# An antibody Fv against a bacterial sorting-domain protein

Our target was a secretion system C-terminal sorting domain-containing protein from the FCB group of bacteria, possibly just one domain of it. The site lay across several beta strands and an adjoining loop.

The target sequence: MPVNYPVIQAYPNPFNPTTVISFELPVSSLVNLAVYDVSGRLISTVVNGWRDAGVHEVTFDGSGLVSGIYIYQLDIGSHSASGKMVLMK

The starting antibody Fv: VH: QVQLQESGPGLVAPSQSLSITCTVSGFSVTVGIVNWVRQPPGKGLEWLGMIVGTERTFYNSALKSRLSISKDNSKSQVFLKMNSLHTDDTARYYCARMIFNSLRYWGQGTTLTVSS VL: DIVLTQSPASLSASVGETVTITCRASGNNDSDLAWYQQKQGKSPQLLVYSTDNLADGVPSRFSGSGSGTQYSLKINSLQPEDFGSYYCQHDDNGRLTFGGGTKLEIK

Predicted structure:
Amino acid sequence: MPVNYPVIQAYPNPFNPTTVISFELPVSSLVNLAVYDVSGRLISTVVNGWRDAGVHEVTFDGSGLVSGIYIYQLDIGSHSASGKMVLMK
Amino acid sequence: QVQLQESGPGLVAPSQSLSITCTVSGFSVTVGIVNWVRQPPGKGLEWLGMIVGTERTFYNSALKSRLSISKDNSKSQVFLKMNSLHTDDTARYYCARMIFNSLRYWGQGTTLTVSS
Amino acid sequence: DIVLTQSPASLSASVGETVTITCRASGNNDSDLAWYQQKQGKSPQLLVYSTDNLADGVPSRFSGSGSGTQYSLKINSLQPEDFGSYYCQHDDNGRLTFGGGTKLEIK
Repeated sequence: MPVNYPVIQAYPNPFNPTTVISFELPVSSLVNLAVYDVSGRLISTVVNGWRDAGVHEVTFDGSGLVSGIYIYQLDIGSHSASGKMVLMK
Repeated sequence: QVQLQESGPGLVAPSQSLSITCTVSGFSVTVGIVNWVRQPPGKGLEWLGMIVGTERTFYNSALKSRLSISKDNSKSQVFLKMNSLHTDDTARYYCARMIFNSLRYWGQGTTLTVSS
Repeated sequence: DIVLTQSPASLSASVGETVTITCRASGNNDSDLAWYQQKQGKSPQLLVYSTDNLADGVPSRFSGSGSGTQYSLKINSLQPEDFGSYYCQHDDNGRLTFGGGTKLEIK
């Protein structure tokens, strides 16, 4: 199991209206990265598919969203990781 | 494999402008975060600024009025422009790729001398 | 603005000794501090990120620690290749700051 290894981050955070969600895979994996609002509604599936080992960066555009807390969740099968990001328009 | 390489004019007269190019490979500048850092001879590291995502830039507040960072995604290049040069701007200039709040990959740097 | 005060400014030590370099932040860093090594004539290289995570390829004799405003880099069993300059760094949400540096010289 990876230890003390950042798995996923949104930067900048807070953001307006765009941020970059970054994650690092120790091995090539099937990836699902999704963003939810605080009620648990799916806002966007940002990544769905196979990704090679290494660092991955994807833009998240909150232009059509209201200010508030959003949750990003990474699932790579053997592990999941999540975080909160704050849209401040 | 991530690589960054700076290229610049080497020698520039005071009051002129600096333009340095960072050419990268091994990651996409469309989303990747690139920082500029300089180091005057015999002195420490000084952060200049960064470019994040598609449009957002951040600058060292003391230098902000003279700095501009931009990029050309199709050429995998990031540009640093600095106006109104002084001899105190003599330094080695680096570009570096930021991952998780730290500068994980650095170019080898290019030296700028500001002298009449 | 966060100011990073690094100490000592210079340090002489023998091979095999253990040394500690400190970095004090003027405000709370929330455990977001990095350390770099720079050898003479070379680019800086990342040693530690997020206070205590070693970068890839960094020997385990290096360790980072700290919280709040007080942070340290420790080098156990100093090797000849460890001499050079060391810098701490914080990212205050889009504003990076470096410490003033510590020059480590071998006796």

I'll call binder residues heavy or light, and residues without a chain name belong to the target. Numbering runs sequentially along each chain, not by an antibody convention. Every structure and every effect on binding here came from computation, not experiment.

At the start, Y11 was surrounded by heavy I33, M50, V52 and M98, along with light D91 and G94. Heavy F100 lay across the strands, while heavy R97 and R104 formed salt bridges with the target's E57 and E24. At each step, a script mutated the best design so far, which I'll call the baseline.

## Around Y11 and Q9

The first step was light Y49F+D91N. Light Y49, in the framework, grazed Y5, while light D91 in CDR-L3 rested against Y11 and hydrogen-bonded to it. The variant was predicted to bind far less avidly than the baseline. It had no reliable pose, so contacts could not explain why such conservative changes cost so much, or which was responsible.

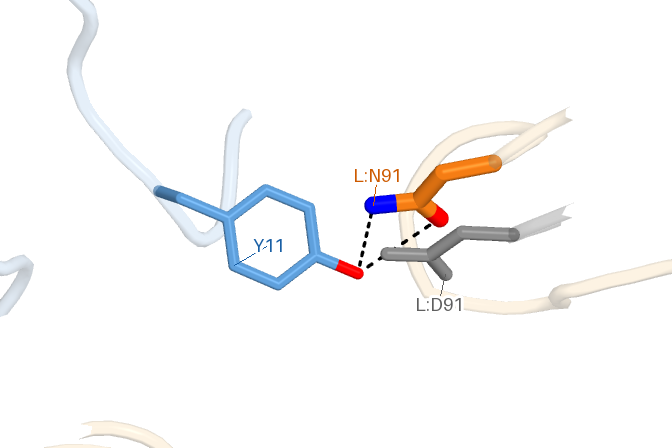
Light D91N is shown beside Y11, with the old side chain gray, the new one orange and the target blue. These views use one predicted model apiece and draw its polar contacts as dashes; the text follows the consensus of the predictions, so the two can differ.

Next came heavy M50S in CDR-H2, where the methionine lay against Y11. With this mutation, the binder was expected to grip more loosely than the baseline. Serine made no consistent contact with the target, and was probably too short and polar to replace methionine's cover over the aromatic ring.

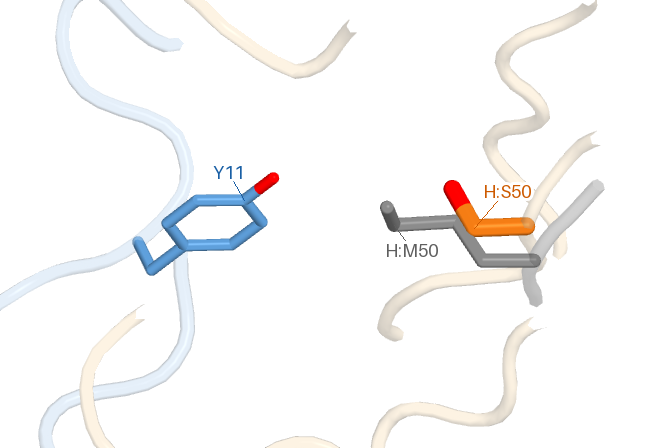
Heavy M50S is shown with the target's Y11.

Heavy N101L replaced a CDR-H3 asparagine that hydrogen-bonded to Q9. Modelled with the target, it seemed no different as a binder, and the baseline stayed. Leucine leaned on Q9 and Y11, so the added packing may have roughly repaid the lost hydrogen bond.

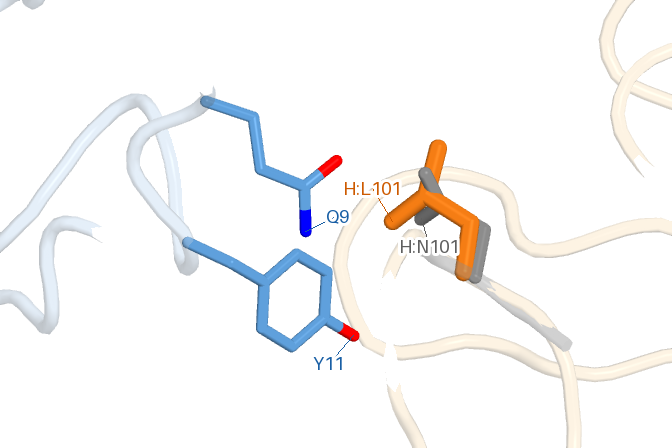
Heavy N101L appears beside the target's Q9 and Y11.

## Across the strands

Heavy G53S + light N53S changed the second CDR of each chain. The glycine had just brushed V20, and the asparagine Y5. Predicted binding fell far below the baseline's, and no dependable pose emerged. Glycine fits spaces and backbone turns that other residues cannot, which might have mattered, but the pair did not separate the causes.

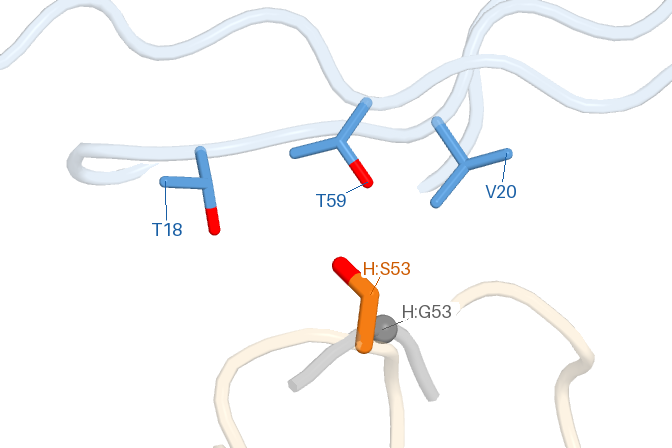
Heavy G53S is drawn with the target's T18, V20 and T59.

In CDR-H1, heavy V31K+I33W replaced a valine against E57 and an isoleucine against Y11. The expected grip was far looser than the baseline's, and the binder could not be placed with confidence. Tryptophan may have crowded Y11, or lysine may have fitted poorly despite the nearby acid.

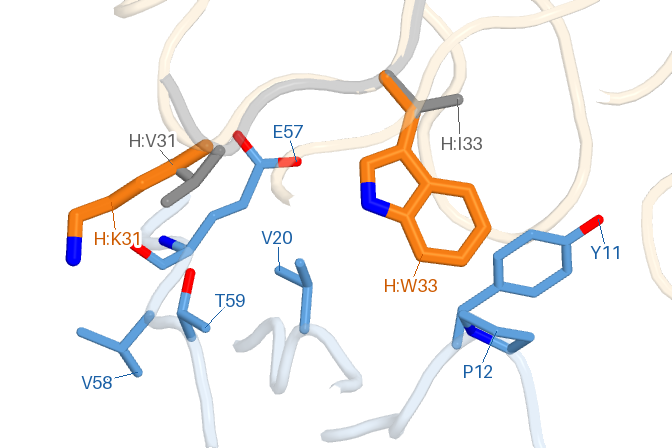
Heavy V31K+I33W is laid onto the earlier pose, near the target's Y11, P12 and E57.

Heavy V52F+R97Y put aromatic rings in place of a CDR-H2 valine touching Y11 and the CDR-H3 arginine paired with E57. In the model, this looked a far weaker binder, with no trustworthy pose. Tyrosine could not supply a salt bridge, and phenylalanine needed more room than valine. Either could have accounted for the loss.

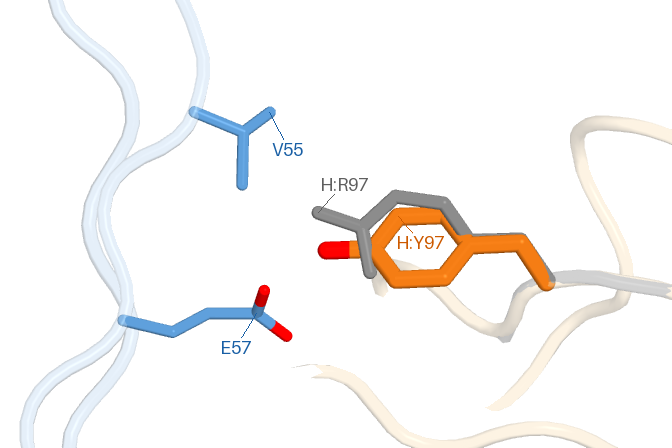
Heavy R97Y is laid onto the earlier pose, beside the target's V55 and E57.

Then came heavy F100V + light N53Q. The CDR-H3 phenylalanine spanned I8, Q9, S22, F23 and E24, whereas the asparagine only skimmed Y5. This variant was predicted to bind far less avidly than the baseline, and its placement was uncertain. I suspect valine could not cover the ring's broad patch, although that mutation was never tried alone.

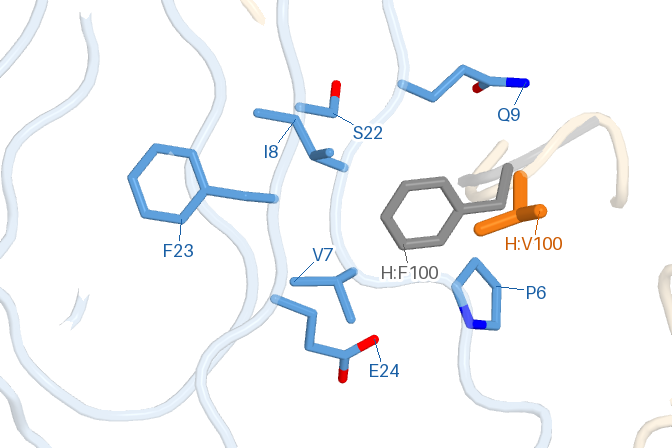
Heavy F100V is laid onto the earlier pose, among the target's I8, Q9, S22, F23 and E24.

Heavy G32A+G53V gave side chains to glycines in CDR-H1 and CDR-H2, which lightly touched E57 and V20 respectively. With both in place, the computed grip was far looser than the baseline's, and no clear pose remained. Heavy G53 had now figured in two large losses, hinting at a tight space or a demanding turn, though neither step isolated it.

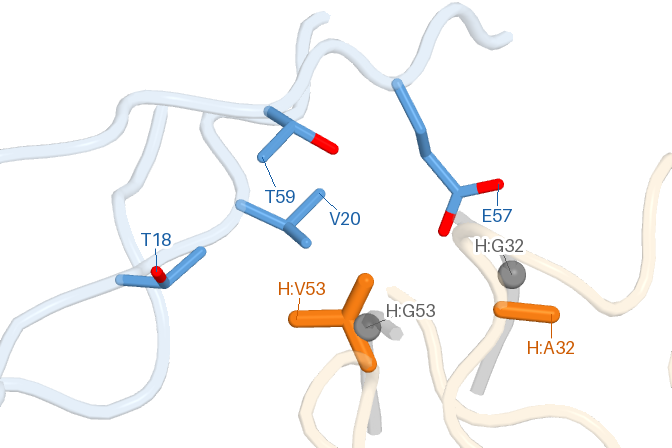
Heavy G32A+G53V is shown with the target's T18, V20, E57 and T59.

## Where CDR-L3 and CDR-H3 meet Y11

Light G94K altered a CDR-L3 glycine whose backbone hydrogen-bonded to Y11. The modelled complex suggested a weaker binder. The pose shifted, the hydrogen bond disappeared, and lysine hardly reached Y11. A long side chain probably kept this stretch of backbone from approaching as closely.

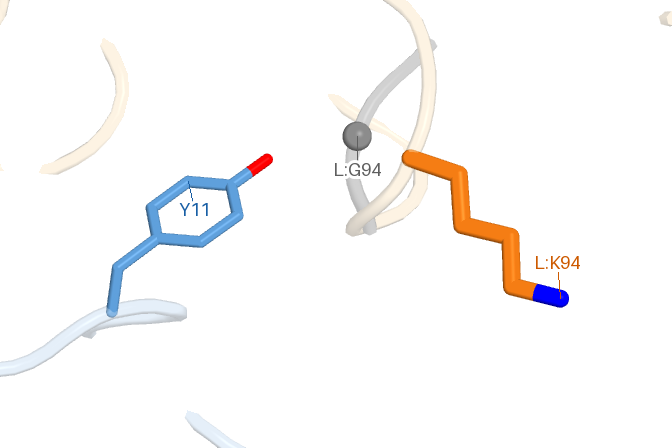
Light G94K is shown near the target's Y11, with the old binder laid onto the new pose.

Heavy N101F + light N53D replaced the asparagine bonded to Q9 and the one grazing Y5. The variant was predicted to bind less avidly than the baseline. Phenylalanine sat against Q9 and Y11, while the aspartate had no lasting target contact. A rigid ring may have suited this spot less well than leucine, but the new light-chain charge could also have contributed.

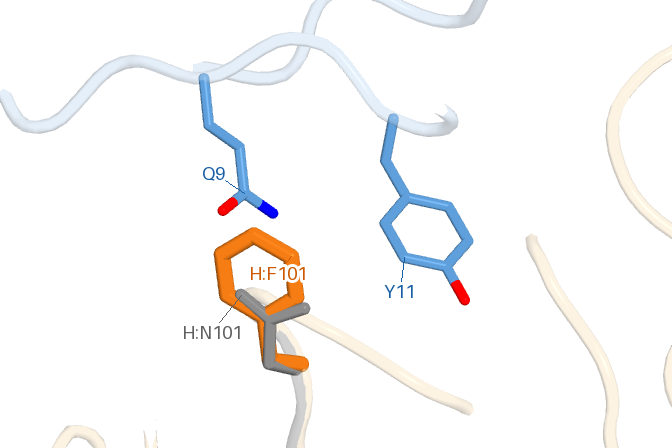
Heavy N101F appears with the target's Q9 and Y11.

Heavy N101R + light D52S changed that same partner of Q9, plus a CDR-L2 aspartate with no regular target contact. The binder was now expected to grip more tightly, and it became the baseline. Arginine lay along Q9 and Y11, and the serine also stayed out of steady contact. A flexible stalk with a polar tip plausibly suited an amide beside an aromatic ring, though removing the light-chain charge may have helped indirectly.

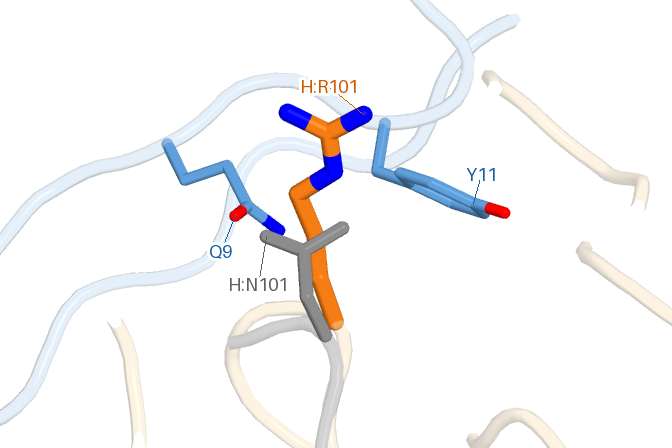
Heavy N101R is drawn beside the target's Q9 and Y11.

## The strand carrying E57 and T59

Heavy V31D changed the CDR-H1 valine that rested on E57. Modelled in complex, it seemed a stronger binder, and it was carried forward. Aspartate kept the contact with E57 and added hydrogen bonds to the side chain and backbone of T59. You might have expected two neighbouring acids to repel, but the new bonds apparently outweighed any such cost.

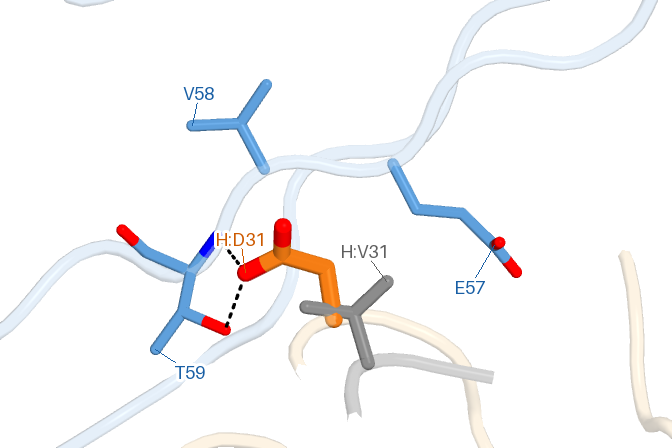
Heavy V31D is shown with the target's E57, V58 and T59.

Heavy V52I+T54R followed in CDR-H2. In this baseline, the valine only brushed Y11, P12 and V20, and the threonine skimmed T18 and T59. The variant was predicted to bind about as well as the baseline and was not kept. Isoleucine settled against Y11 and P12, and arginine formed a salt bridge with D61. Those attractive contacts did not explain the lack of a gain.

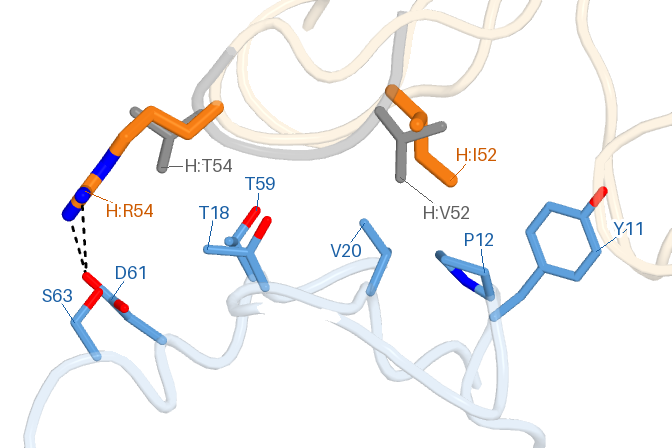
Heavy V52I+T54R appears with target residues including Y11, P12, T59 and D61.

Heavy G32S+T54R paired that same threonine mutation with a change to the glycine grazing E57. The computed grip was tighter, making this the new baseline. Serine still only grazed E57, and arginine just reached T59, without the D61 bridge. Elsewhere, heavy V52 closed against Y11, while heavy D31 lost its bond to the T59 backbone. The benefit may have come from a subtle resettling of the loops, and I can't assign it to either mutation.

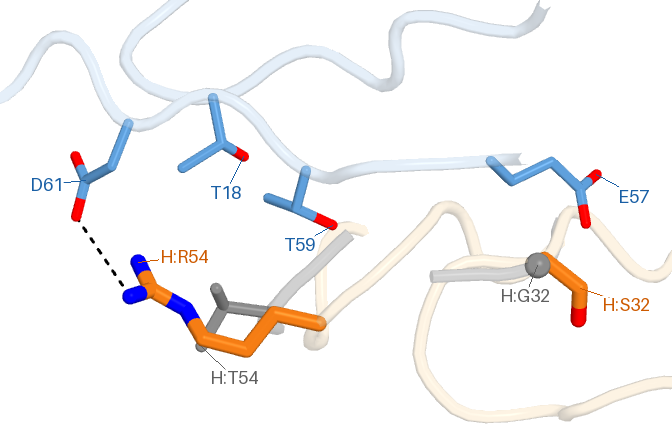
Heavy G32S+T54R is drawn with the target's T18, E57, T59 and D61.

## From T59 across to Q9 and Y11

Heavy D31V+R101N restored two starting residues. The aspartate had touched E57 and V58 and bonded to T59, while the arginine lay along Q9 and Y11. The model showed a seemingly far weaker binder in a different pose. Valine now met V7, S22 and F23, with its backbone bonded to Q9, and asparagine bonded to the N13 backbone. Together, the replaced residues had probably helped hold the Fv in register.

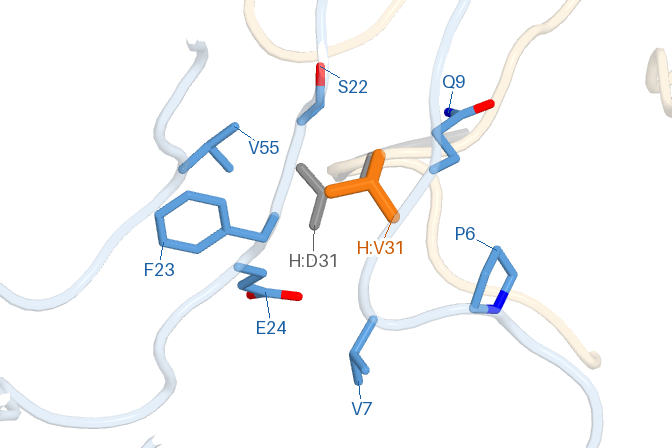
Heavy D31V is shown near the target's V7, Q9, S22 and F23, with the old binder laid onto the new pose.

Light D91V replaced the aspartate that both touched and hydrogen-bonded to Y11. The binder was expected to grip about as tightly as before, so the baseline stood. Valine kept the packing without the bond. Heavy R101 gained hydrogen bonds to Q9 and the A10 backbone, while heavy F58 came away from P12, and these changes may have balanced out. The acid was dispensable in this setting, so its loss was no sure explanation for the first step.

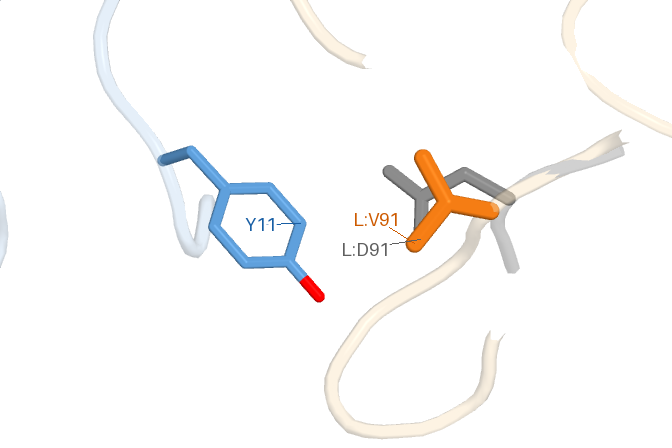
Light D91V appears beside the target's Y11.

Heavy G53L changed the CDR-H2 glycine, which now lay at the fringe of V20 and T59. The variant was predicted to bind far less avidly than the baseline and had no convincing pose. This time the position was isolated. Taken with the earlier serine and valine variants, the result suggested that the loop needed glycine's small size or backbone freedom.

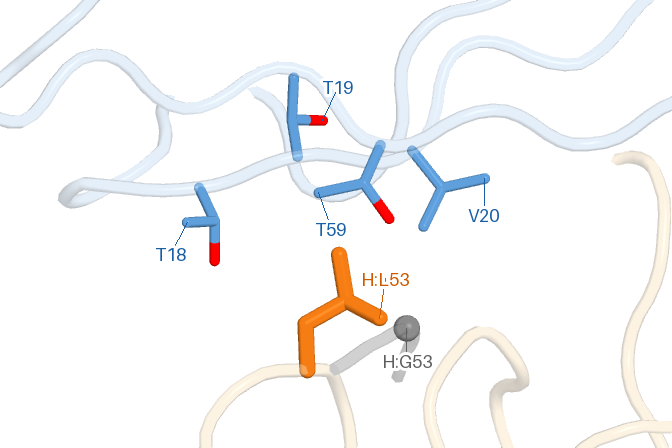
Heavy G53L is shown with the target's T18, T19, V20 and T59.

Heavy R101W exchanged the arginine against Q9 and Y11 for tryptophan. Modelled with the target, it appeared a far weaker binder. Tryptophan touched the same residues, so the contacts alone did not explain the drop. Since leucine had been tolerated and the phenylalanine variant had lost ground, flexibility probably suited this position better than rigid bulk, with arginine's charged tip perhaps adding something.

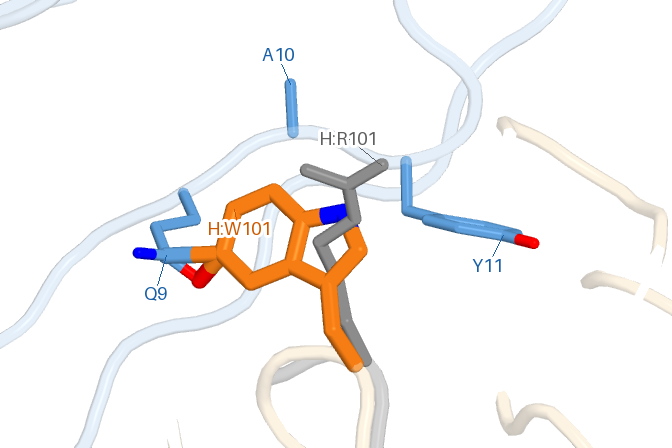
Heavy R101W is drawn with the target's Q9, A10 and Y11.

## The whole interface

The best design carried heavy V31D+G32S+T54R+N101R and light D52S. It was predicted to bind far better than the start, and its interface was modelled with confidence.

The final sequence: VH: QVQLQESGPGLVAPSQSLSITCTVSGFSVTDSIVNWVRQPPGKGLEWLGMIVGRERTFYNSALKSRLSISKDNSKSQVFLKMNSLHTDDTARYYCARMIFRSLRYWGQGTTLTVSS VL: DIVLTQSPASLSASVGETVTITCRASGNNDSDLAWYQQKQGKSPQLLVYSTSNLADGVPSRFSGSGSGTQYSLKINSLQPEDFGSYYCQHDDNGRLTFGGGTKLEIK

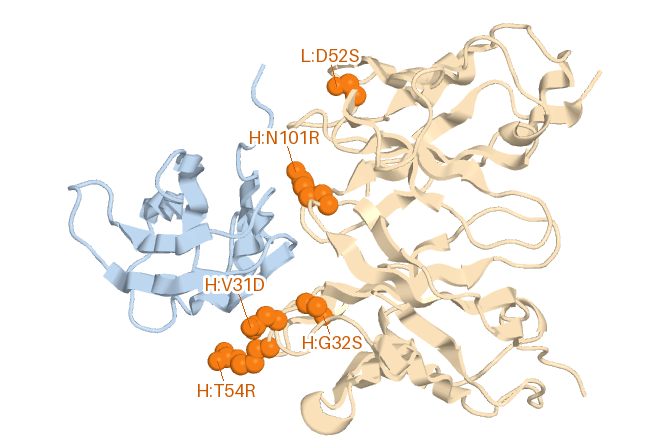
The final complex is shown with the target pale blue, the binder pale orange and the side chains that differ from the start as orange spheres.

So what did this target want? The predictions favored a snug, largely hydrophobic pocket for Y11, built from heavy I33, M50, V52 and M98. Light G94 added a backbone hydrogen bond, and light 91 accepted either aspartate or valine. Along the adjoining loop, heavy F58 and light N93 met P12, and heavy R56 and light N93 bonded to the target backbone, though none of these was varied.

Across the strands, the favored design kept a broad aromatic ring at heavy 100, heavy I99 against V55, and arginines at heavy 97 and 104 facing E57 and E24. It had aspartate at heavy 31 to hydrogen-bond with T59, and a long, flexible arginine at heavy 101 along Q9 and Y11. Heavy S32 and R54 earned their place only as a pair.

The predictions argued against replacing heavy G53, putting lysine at light 94, shortening heavy M50 to serine, or placing a large ring at heavy 101. Less directly, paired mutations warned against shrinking heavy F100, giving up heavy R97, or crowding Y11 with aromatics at heavy 33 and 52.